# Exploring a nanobody's interface with an archaeal MoaD/ThiS protein

The starting design is a nanobody whose CDR2 loop pairs backbone to backbone with a strand of its target, a MoaD/ThiS family protein from a Thermoproteota archaeon. CDR1 rests against a neighbouring target helix, and framework residues extend the contact.

Target sequence: MQRLPKKFEVHLFGRVRDVIKSKKLELEVEGVETLGDLLQHLWKVLSPDARSILFEGKGVLKPFYLIVVEGREVRLPKDLKLRLRDGASLKILPPIGAG

Starting nanobody: QVQLQESGGGLVQAGGSLRLSCAASGNTRSIDYIGWYRQAPGKEREFVAAISRNGSIIYADSVKGRFTISRDNAKNTVYLQMNSLKPEDTAVYYCASPGGDYWGQGTQVTVSS

Modelled complex:
Amino acid sequence: MQRLPKKFEVHLFGRVRDVIKSKKLELEVEGVETLGDLLQHLWKVLSPDARSILFEGKGVLKPFYLIVVEGREVRLPKDLKLRLRDGASLKILPPIGAG
Amino acid sequence: QVQLQESGGGLVQAGGSLRLSCAASGNTRSIDYIGWYRQAPGKEREFVAAISRNGSIIYADSVKGRFTISRDNAKNTVYLQMNSLKPEDTAVYYCASPGGDYWGQGTQVTVSS
């Protein structure tokens, strides 16, 4: 079973950026086929403070955040199964100003 | 019940390097990611880097290219190689299982100019 890690950039905005002290996270992760998989990885690495801002449960993003994958706005939970390509860039946007 | 013990901190001149170690013991099969977090006096703790059991790696943007995280599963040890150190990197560095379940006691890194 040879799964090569995929590289992702996750761009952060608003309060979560201030708590993490980073505009983006650089990921090289194994076992990520879908958006849901990526969110589980984020949940696993974030501090309790950052988790409480972004997530309402294990890997469950608060519903008022918007995710944009390569320019495509996605709907949760329906789009948790959206497949992510190697090199994909994601934005997690606060509820206002998702422009 | 997992114990995490950091080592390798110290005083180094700007531009220098240090390698931090995090030795994990106990029921280590119950944890996936081990990560590094740092806290300077008067500041909030911030994420630095994390590595999973299968080798997945995540870096904060501020340390990408300067820091390298690695793992030796045979020794249950995670390493943080810190190169091109800056005074801004001065902090207590904590090894932790992400999610806050297990934390080390911290190791001081001081970078002088």

All structures and changes in binding here are computed, and none has been checked by measurement. Numbering runs sequentially along each chain, not by an antibody scheme, and residues belong to the nanobody unless marked as the target's. Each mutant is made from, and compared with, the best design so far, called the reference.

## Tyrosine in place of Ile58

What does an aromatic ring do at this CDR2 position?

Prediction: Computed binding goes down sharply. Ile58 sits between target Leu27 on the strand and target Val45 on the helix. The mutant cannot be placed reliably, perhaps because tyrosine is too bulky for that space.

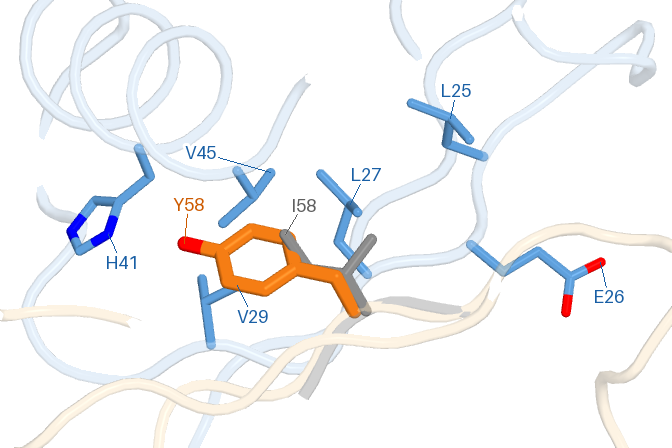
Tyrosine (orange) in place of Ile58 (gray), with target residues including Leu27 and Val45 in blue. Each close-up shows one of several predicted models, with close polar atoms joined by dashes; the text goes by what most predictions agree on, which may be fewer bonds.

## Phenylalanine in place of Tyr33

What happens when this CDR1 ring loses its hydroxyl?

Prediction: The mutant comes out far behind. Tyr33 hydrogen-bonds to target His41 and lies against target His41, Lys44 and Val45. Phenylalanine yields no dependable bound structure, suggesting that the hydrogen bond matters.

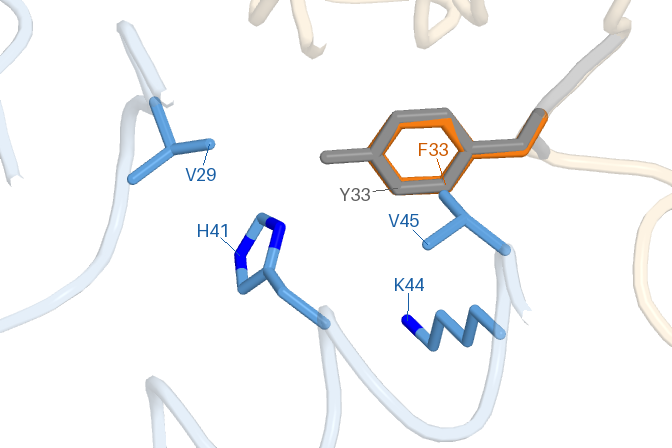
Phenylalanine in place of Tyr33, overlaid on the earlier pose beside target His41, Lys44 and Val45.

## Serine in place of Gly100

Does a small polar side chain in CDR3 make a difference?

Prediction: The predicted effect is positive, and this mutant becomes the reference. Neither residue keeps steady contact with the target, so contacts do not explain the gain.

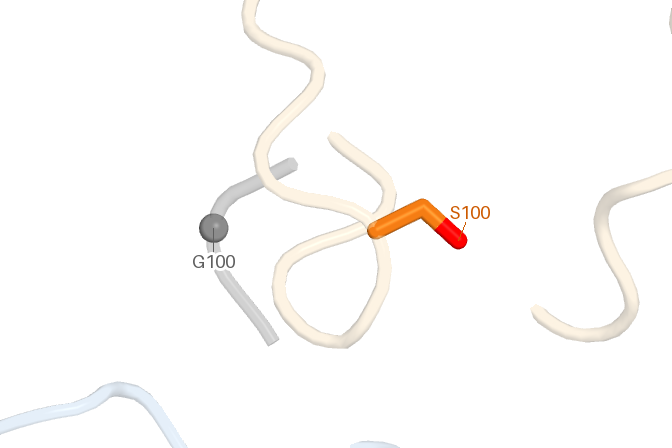
Serine in place of Gly100, with the old binder overlaid on the new pose.

## Proline in place of Ile57

How does a more rigid CDR2 backbone fare?

Prediction: A much weaker binder is expected. Ile57 shares a backbone hydrogen bond with target Glu28, whereas the mutant's placement is uncertain. Proline lacks an amide hydrogen and probably disrupts the strand pairing.

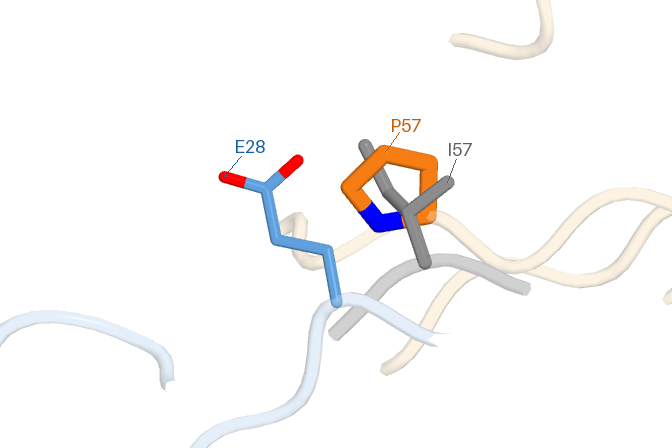
Proline in place of Ile57, beside target Glu28.

## Leucine in place of Tyr33

Would an aliphatic side chain suit this site?

Prediction: Computed binding falls steeply, and no convincing complex emerges. Like phenylalanine, leucine is hydrophobic but cannot reproduce the hydrogen bond to target His41, again pointing to the hydroxyl.

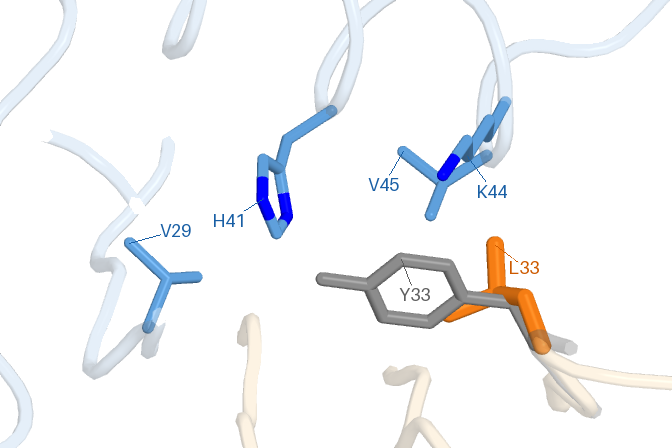
Leucine in place of Tyr33, overlaid on the earlier pose beside target His41, Lys44 and Val45.

## Asparagine in place of Pro98

What follows from trading this CDR3 ring for an amide?

Prediction: The effect is strongly negative. Pro98 only grazes target Val45, Leu46 and Arg51, yet the mutant has no well-defined binding position. Such light contacts leave the loss unexplained.

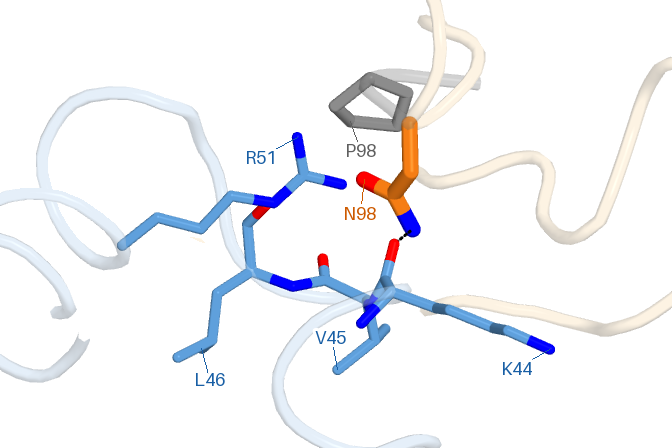
Asparagine in place of Pro98, near target Val45, Leu46 and Arg51.

## Arginine in place of Gly99

How does CDR3 take a long, positive side chain?

Prediction: This mutant lands far behind the reference. Gly99 brushes target Lys44 and Arg51. Arginine presses against target Trp43 and Lys44, but repulsion from that lysine may outweigh the added contact.

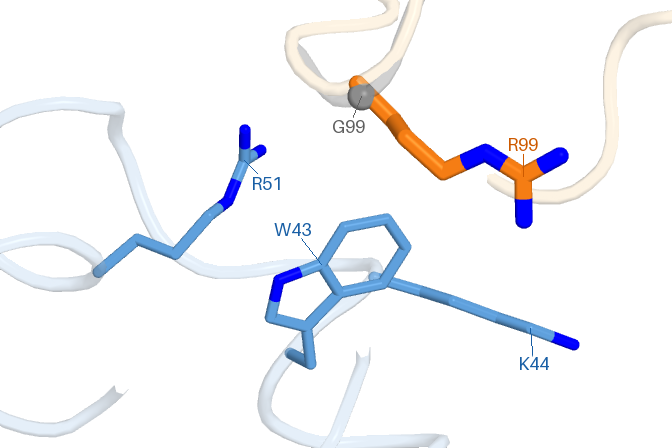
Arginine in place of Gly99, near target Trp43, Lys44 and Arg51.

## Arginine in place of Tyr59

What does the same side chain do in CDR2?

Prediction: Computed binding goes up, and Arg59 joins Ser100 in the reference. Arginine keeps tyrosine's backbone hydrogen bond to target Glu26 and adds a salt bridge to its carboxylate, the likely source of the gain. Ile58 also picks up contact with target His41.

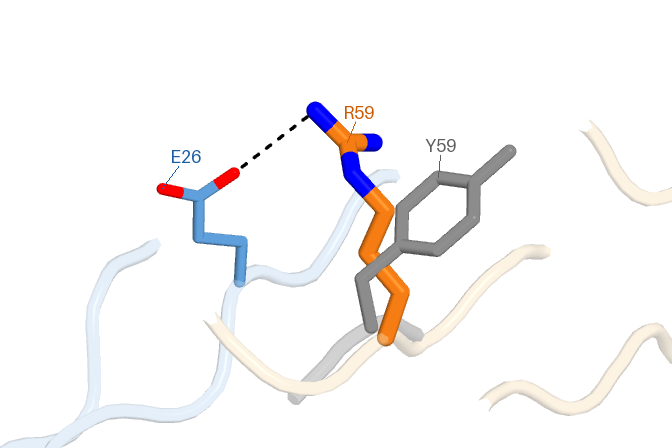
Arginine in place of Tyr59, beside target Glu26.

## Lysine in place of Ser56

What about another positive charge in CDR2?

Prediction: The mutant is expected to bind far more weakly and cannot be positioned with confidence. Ser56 nestles against target Val29 and hydrogen-bonds to the backbone of target Glu30, a close arrangement for which lysine is probably too long.

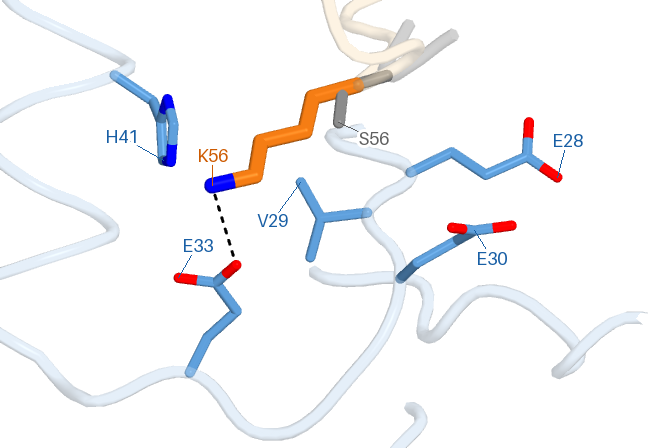
Lysine in place of Ser56, near target Glu28, Val29 and Glu30.

## Serine in place of Asn54

Does shortening this CDR2 side chain matter?

Prediction: Computed binding is about the same, so the reference stays. Asn54 rests against target Glu30 and serine scarcely reaches it, suggesting that this contact contributes little.

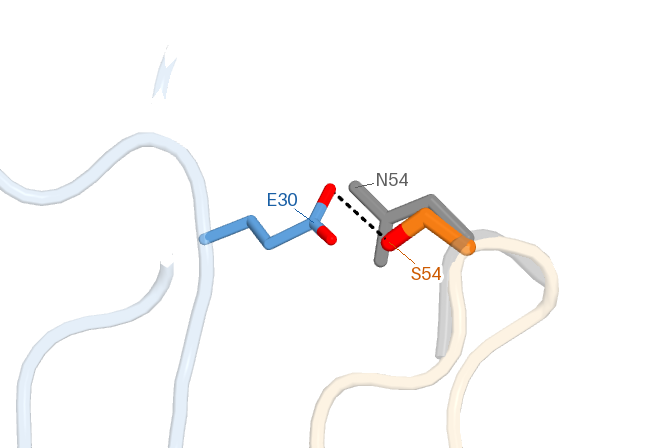
Serine in place of Asn54, beside target Glu30.

## Phenylalanine in place of Ile58

How does a ring without a hydroxyl fare here?

Prediction: It comes out far behind. Phenylalanine keeps isoleucine's contacts with target Leu27, Val29, His41 and Val45 and adds target Leu42. Elsewhere, Glu44 meets target Lys21 and Pro98 meets target Ser47. However, packing is lost between Tyr33 and target His41, Ala50 and target Val45, and Asn54 and target Glu30. The larger ring may push its neighbours out of position.

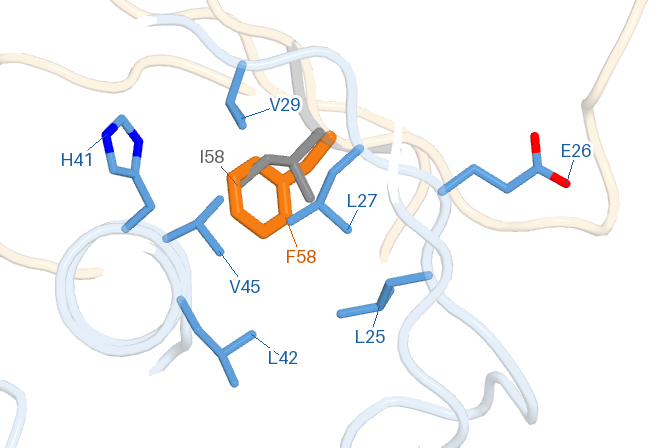
Phenylalanine in place of Ile58, among target Leu27, Val29, His41, Leu42 and Val45.

## Histidine in place of Asn54

What changes with a polar ring at this site?

Prediction: The mutant comes out roughly level, and Asn54 stays. Histidine touches target Glu30 more lightly than asparagine does, while Lys64 comes near the similarly charged target Lys24, with little apparent net effect.

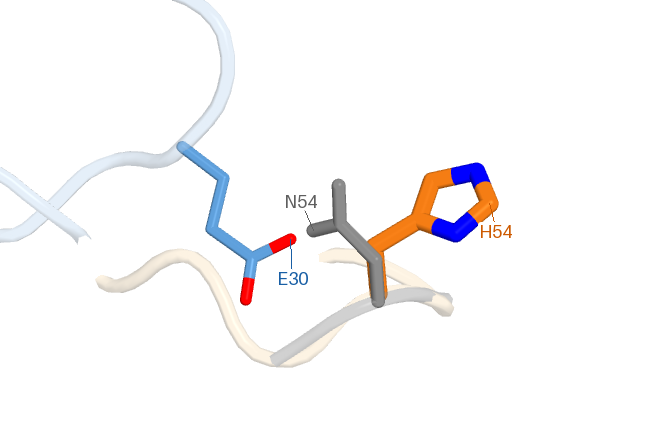
Histidine in place of Asn54, beside target Glu30.

## Tryptophan in place of Ser56

How does a broad aromatic surface compare with serine?

Prediction: The predicted effect is large and negative. Tryptophan lies against target Val29, Glu30 and His41, and Arg59 gains a salt bridge to target Glu28. Yet target Glu30 loses both its backbone hydrogen bond with serine and its packing with Asn54. Taken with the lysine mutant, this suggests a site suited to a small hydrogen-bonding residue.

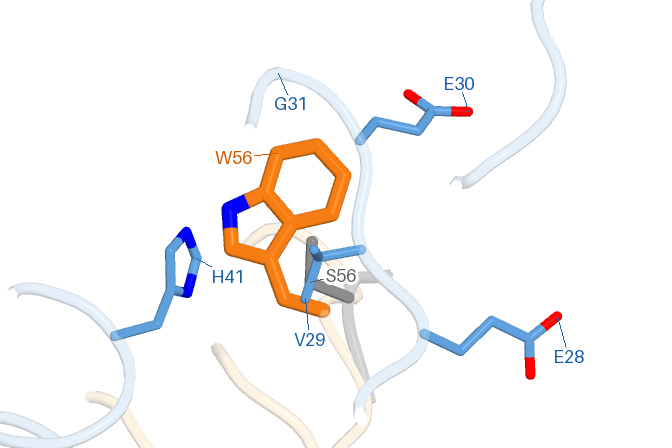
Tryptophan in place of Ser56, near target Val29, Glu30 and His41.

## Tyrosine in place of Asp32

What comes of exchanging a CDR1 charge for a ring?

Prediction: A weaker binder is expected. The salt bridge from Asp32 to target Lys44 gives way to simple packing, and Ala50 loses contact with target Val45. A neutral ring seems a poorer partner for this lysine than a carboxylate.

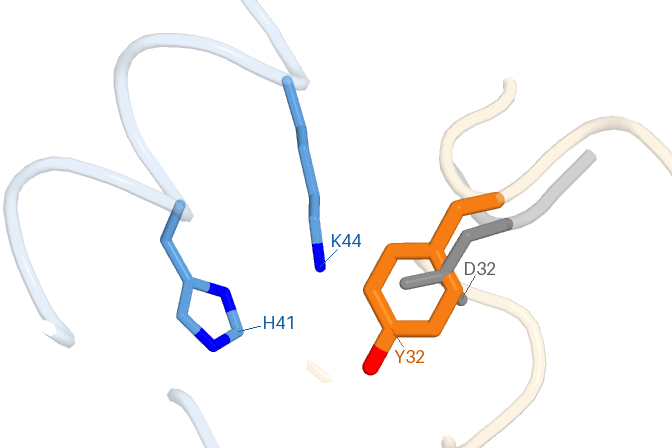
Tyrosine in place of Asp32, near target His41 and Lys44.

## Threonine in place of Asn54

Does a branched side chain with a hydroxyl shift the balance?

Prediction: Computed binding hardly moves, and the reference is kept. Threonine replaces asparagine's packing against target Glu30 with a hydrogen bond, which may be worth little more than the bonds to water it displaces.

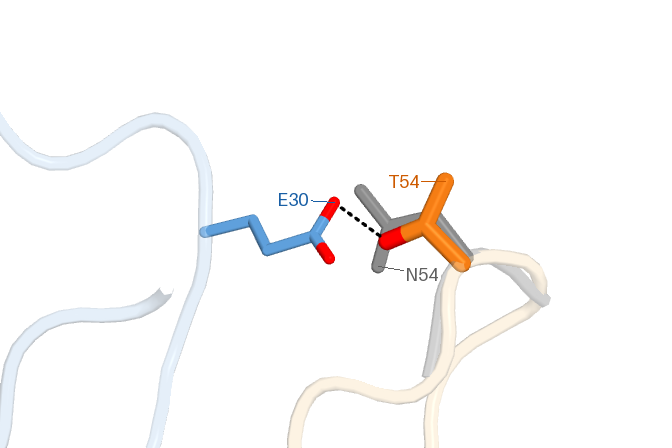
Threonine in place of Asn54, beside target Glu30.

## Glycine in place of Pro98

What if this position has no side chain at all?

Prediction: The mutant comes out ahead and becomes the reference. Pro98 had a backbone hydrogen bond to target Arg51, whereas glycine only skims target Lys44, Val45 and Arg51. Glu44 gains contact with target Lys21. Meanwhile, Tyr33 stops packing against target His41, and target Val45 loses its contact with Ala50 and its backbone hydrogen bond with Tyr37. These contacts do not readily explain the gain, though a more flexible CDR3 may let the nanobody settle differently.

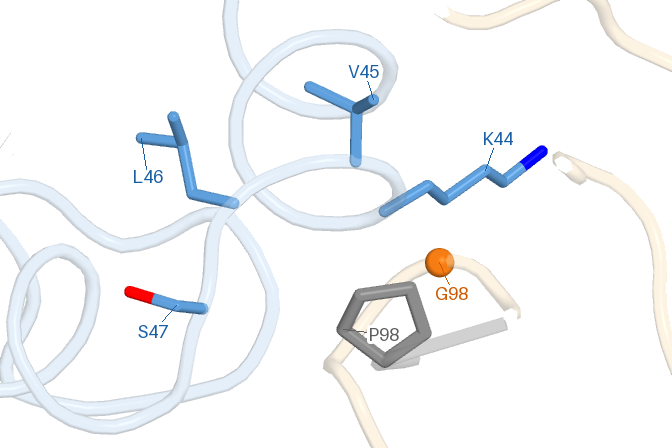
Glycine in place of Pro98, near target Lys44, Val45, Leu46 and Ser47.

## Glycine in place of Arg59

How does removing a side chain play out in CDR2?

Prediction: Computed binding drops a long way, so Arg59 stays. The backbone hydrogen bond with target Glu26 survives, but the salt bridge disappears. Glycine's flexibility may also loosen the paired strand.

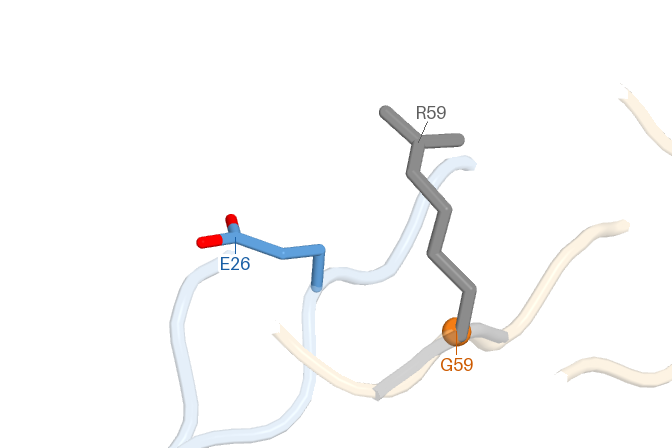
Glycine in place of Arg59, beside target Glu26.

## The final design and what the target wants

The best design carries arginine in place of Tyr59, glycine in place of Pro98 and serine in place of Gly100. Its interface is confidently modelled, and it is expected to be a much stronger binder than the starting nanobody.

Final nanobody: QVQLQESGGGLVQAGGSLRLSCAASGNTRSIDYIGWYRQAPGKEREFVAAISRNGSIIRADSVKGRFTISRDNAKNTVYLQMNSLKPEDTAVYYCASGGSDYWGQGTQVTVSS

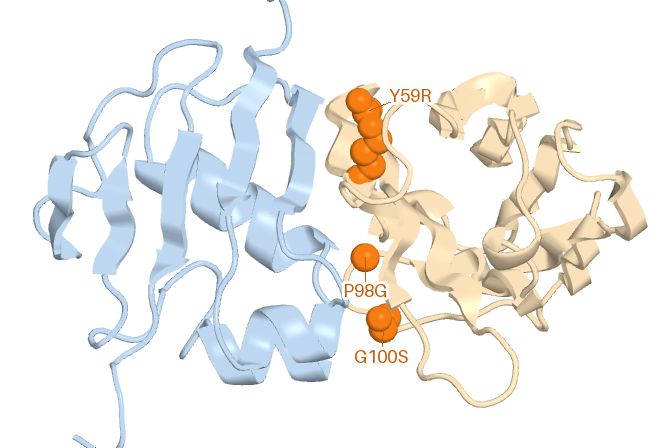
The final complex, with the target pale blue, the binder pale orange and the changed side chains as orange spheres.

Along the target strand, the predictions favor backbone pairing of Ile57, Arg59 and Asp61 with target Glu28, Glu26 and Lys24, respectively. Positive side chains at 59 and 64 complement target Glu26. Beside this pairing, they favor a small hydrogen-bonding serine at 56 and a branched, hydrophobic isoleucine at 58, between strand and helix.

On the helix, they favor tyrosine at 33, with its hydrogen bond to target His41. Aspartate is preferred to tyrosine at 32, although its salt bridge is not among the final contacts. In the framework, Phe47 covers target Leu25 and Val45, while Glu44 and Glu46 meet target Lys21. CDR3 does best with small residues at 98 to 100, where Gly99 forms a backbone hydrogen bond with target Lys44. Position 54 tolerates every polar replacement tried.

The predictions argue against proline in the paired strand, aromatic rings at 58, long or bulky residues at 56, asparagine at 98, arginine at 99, and removing either the Tyr33 hydroxyl or the Arg59 side chain.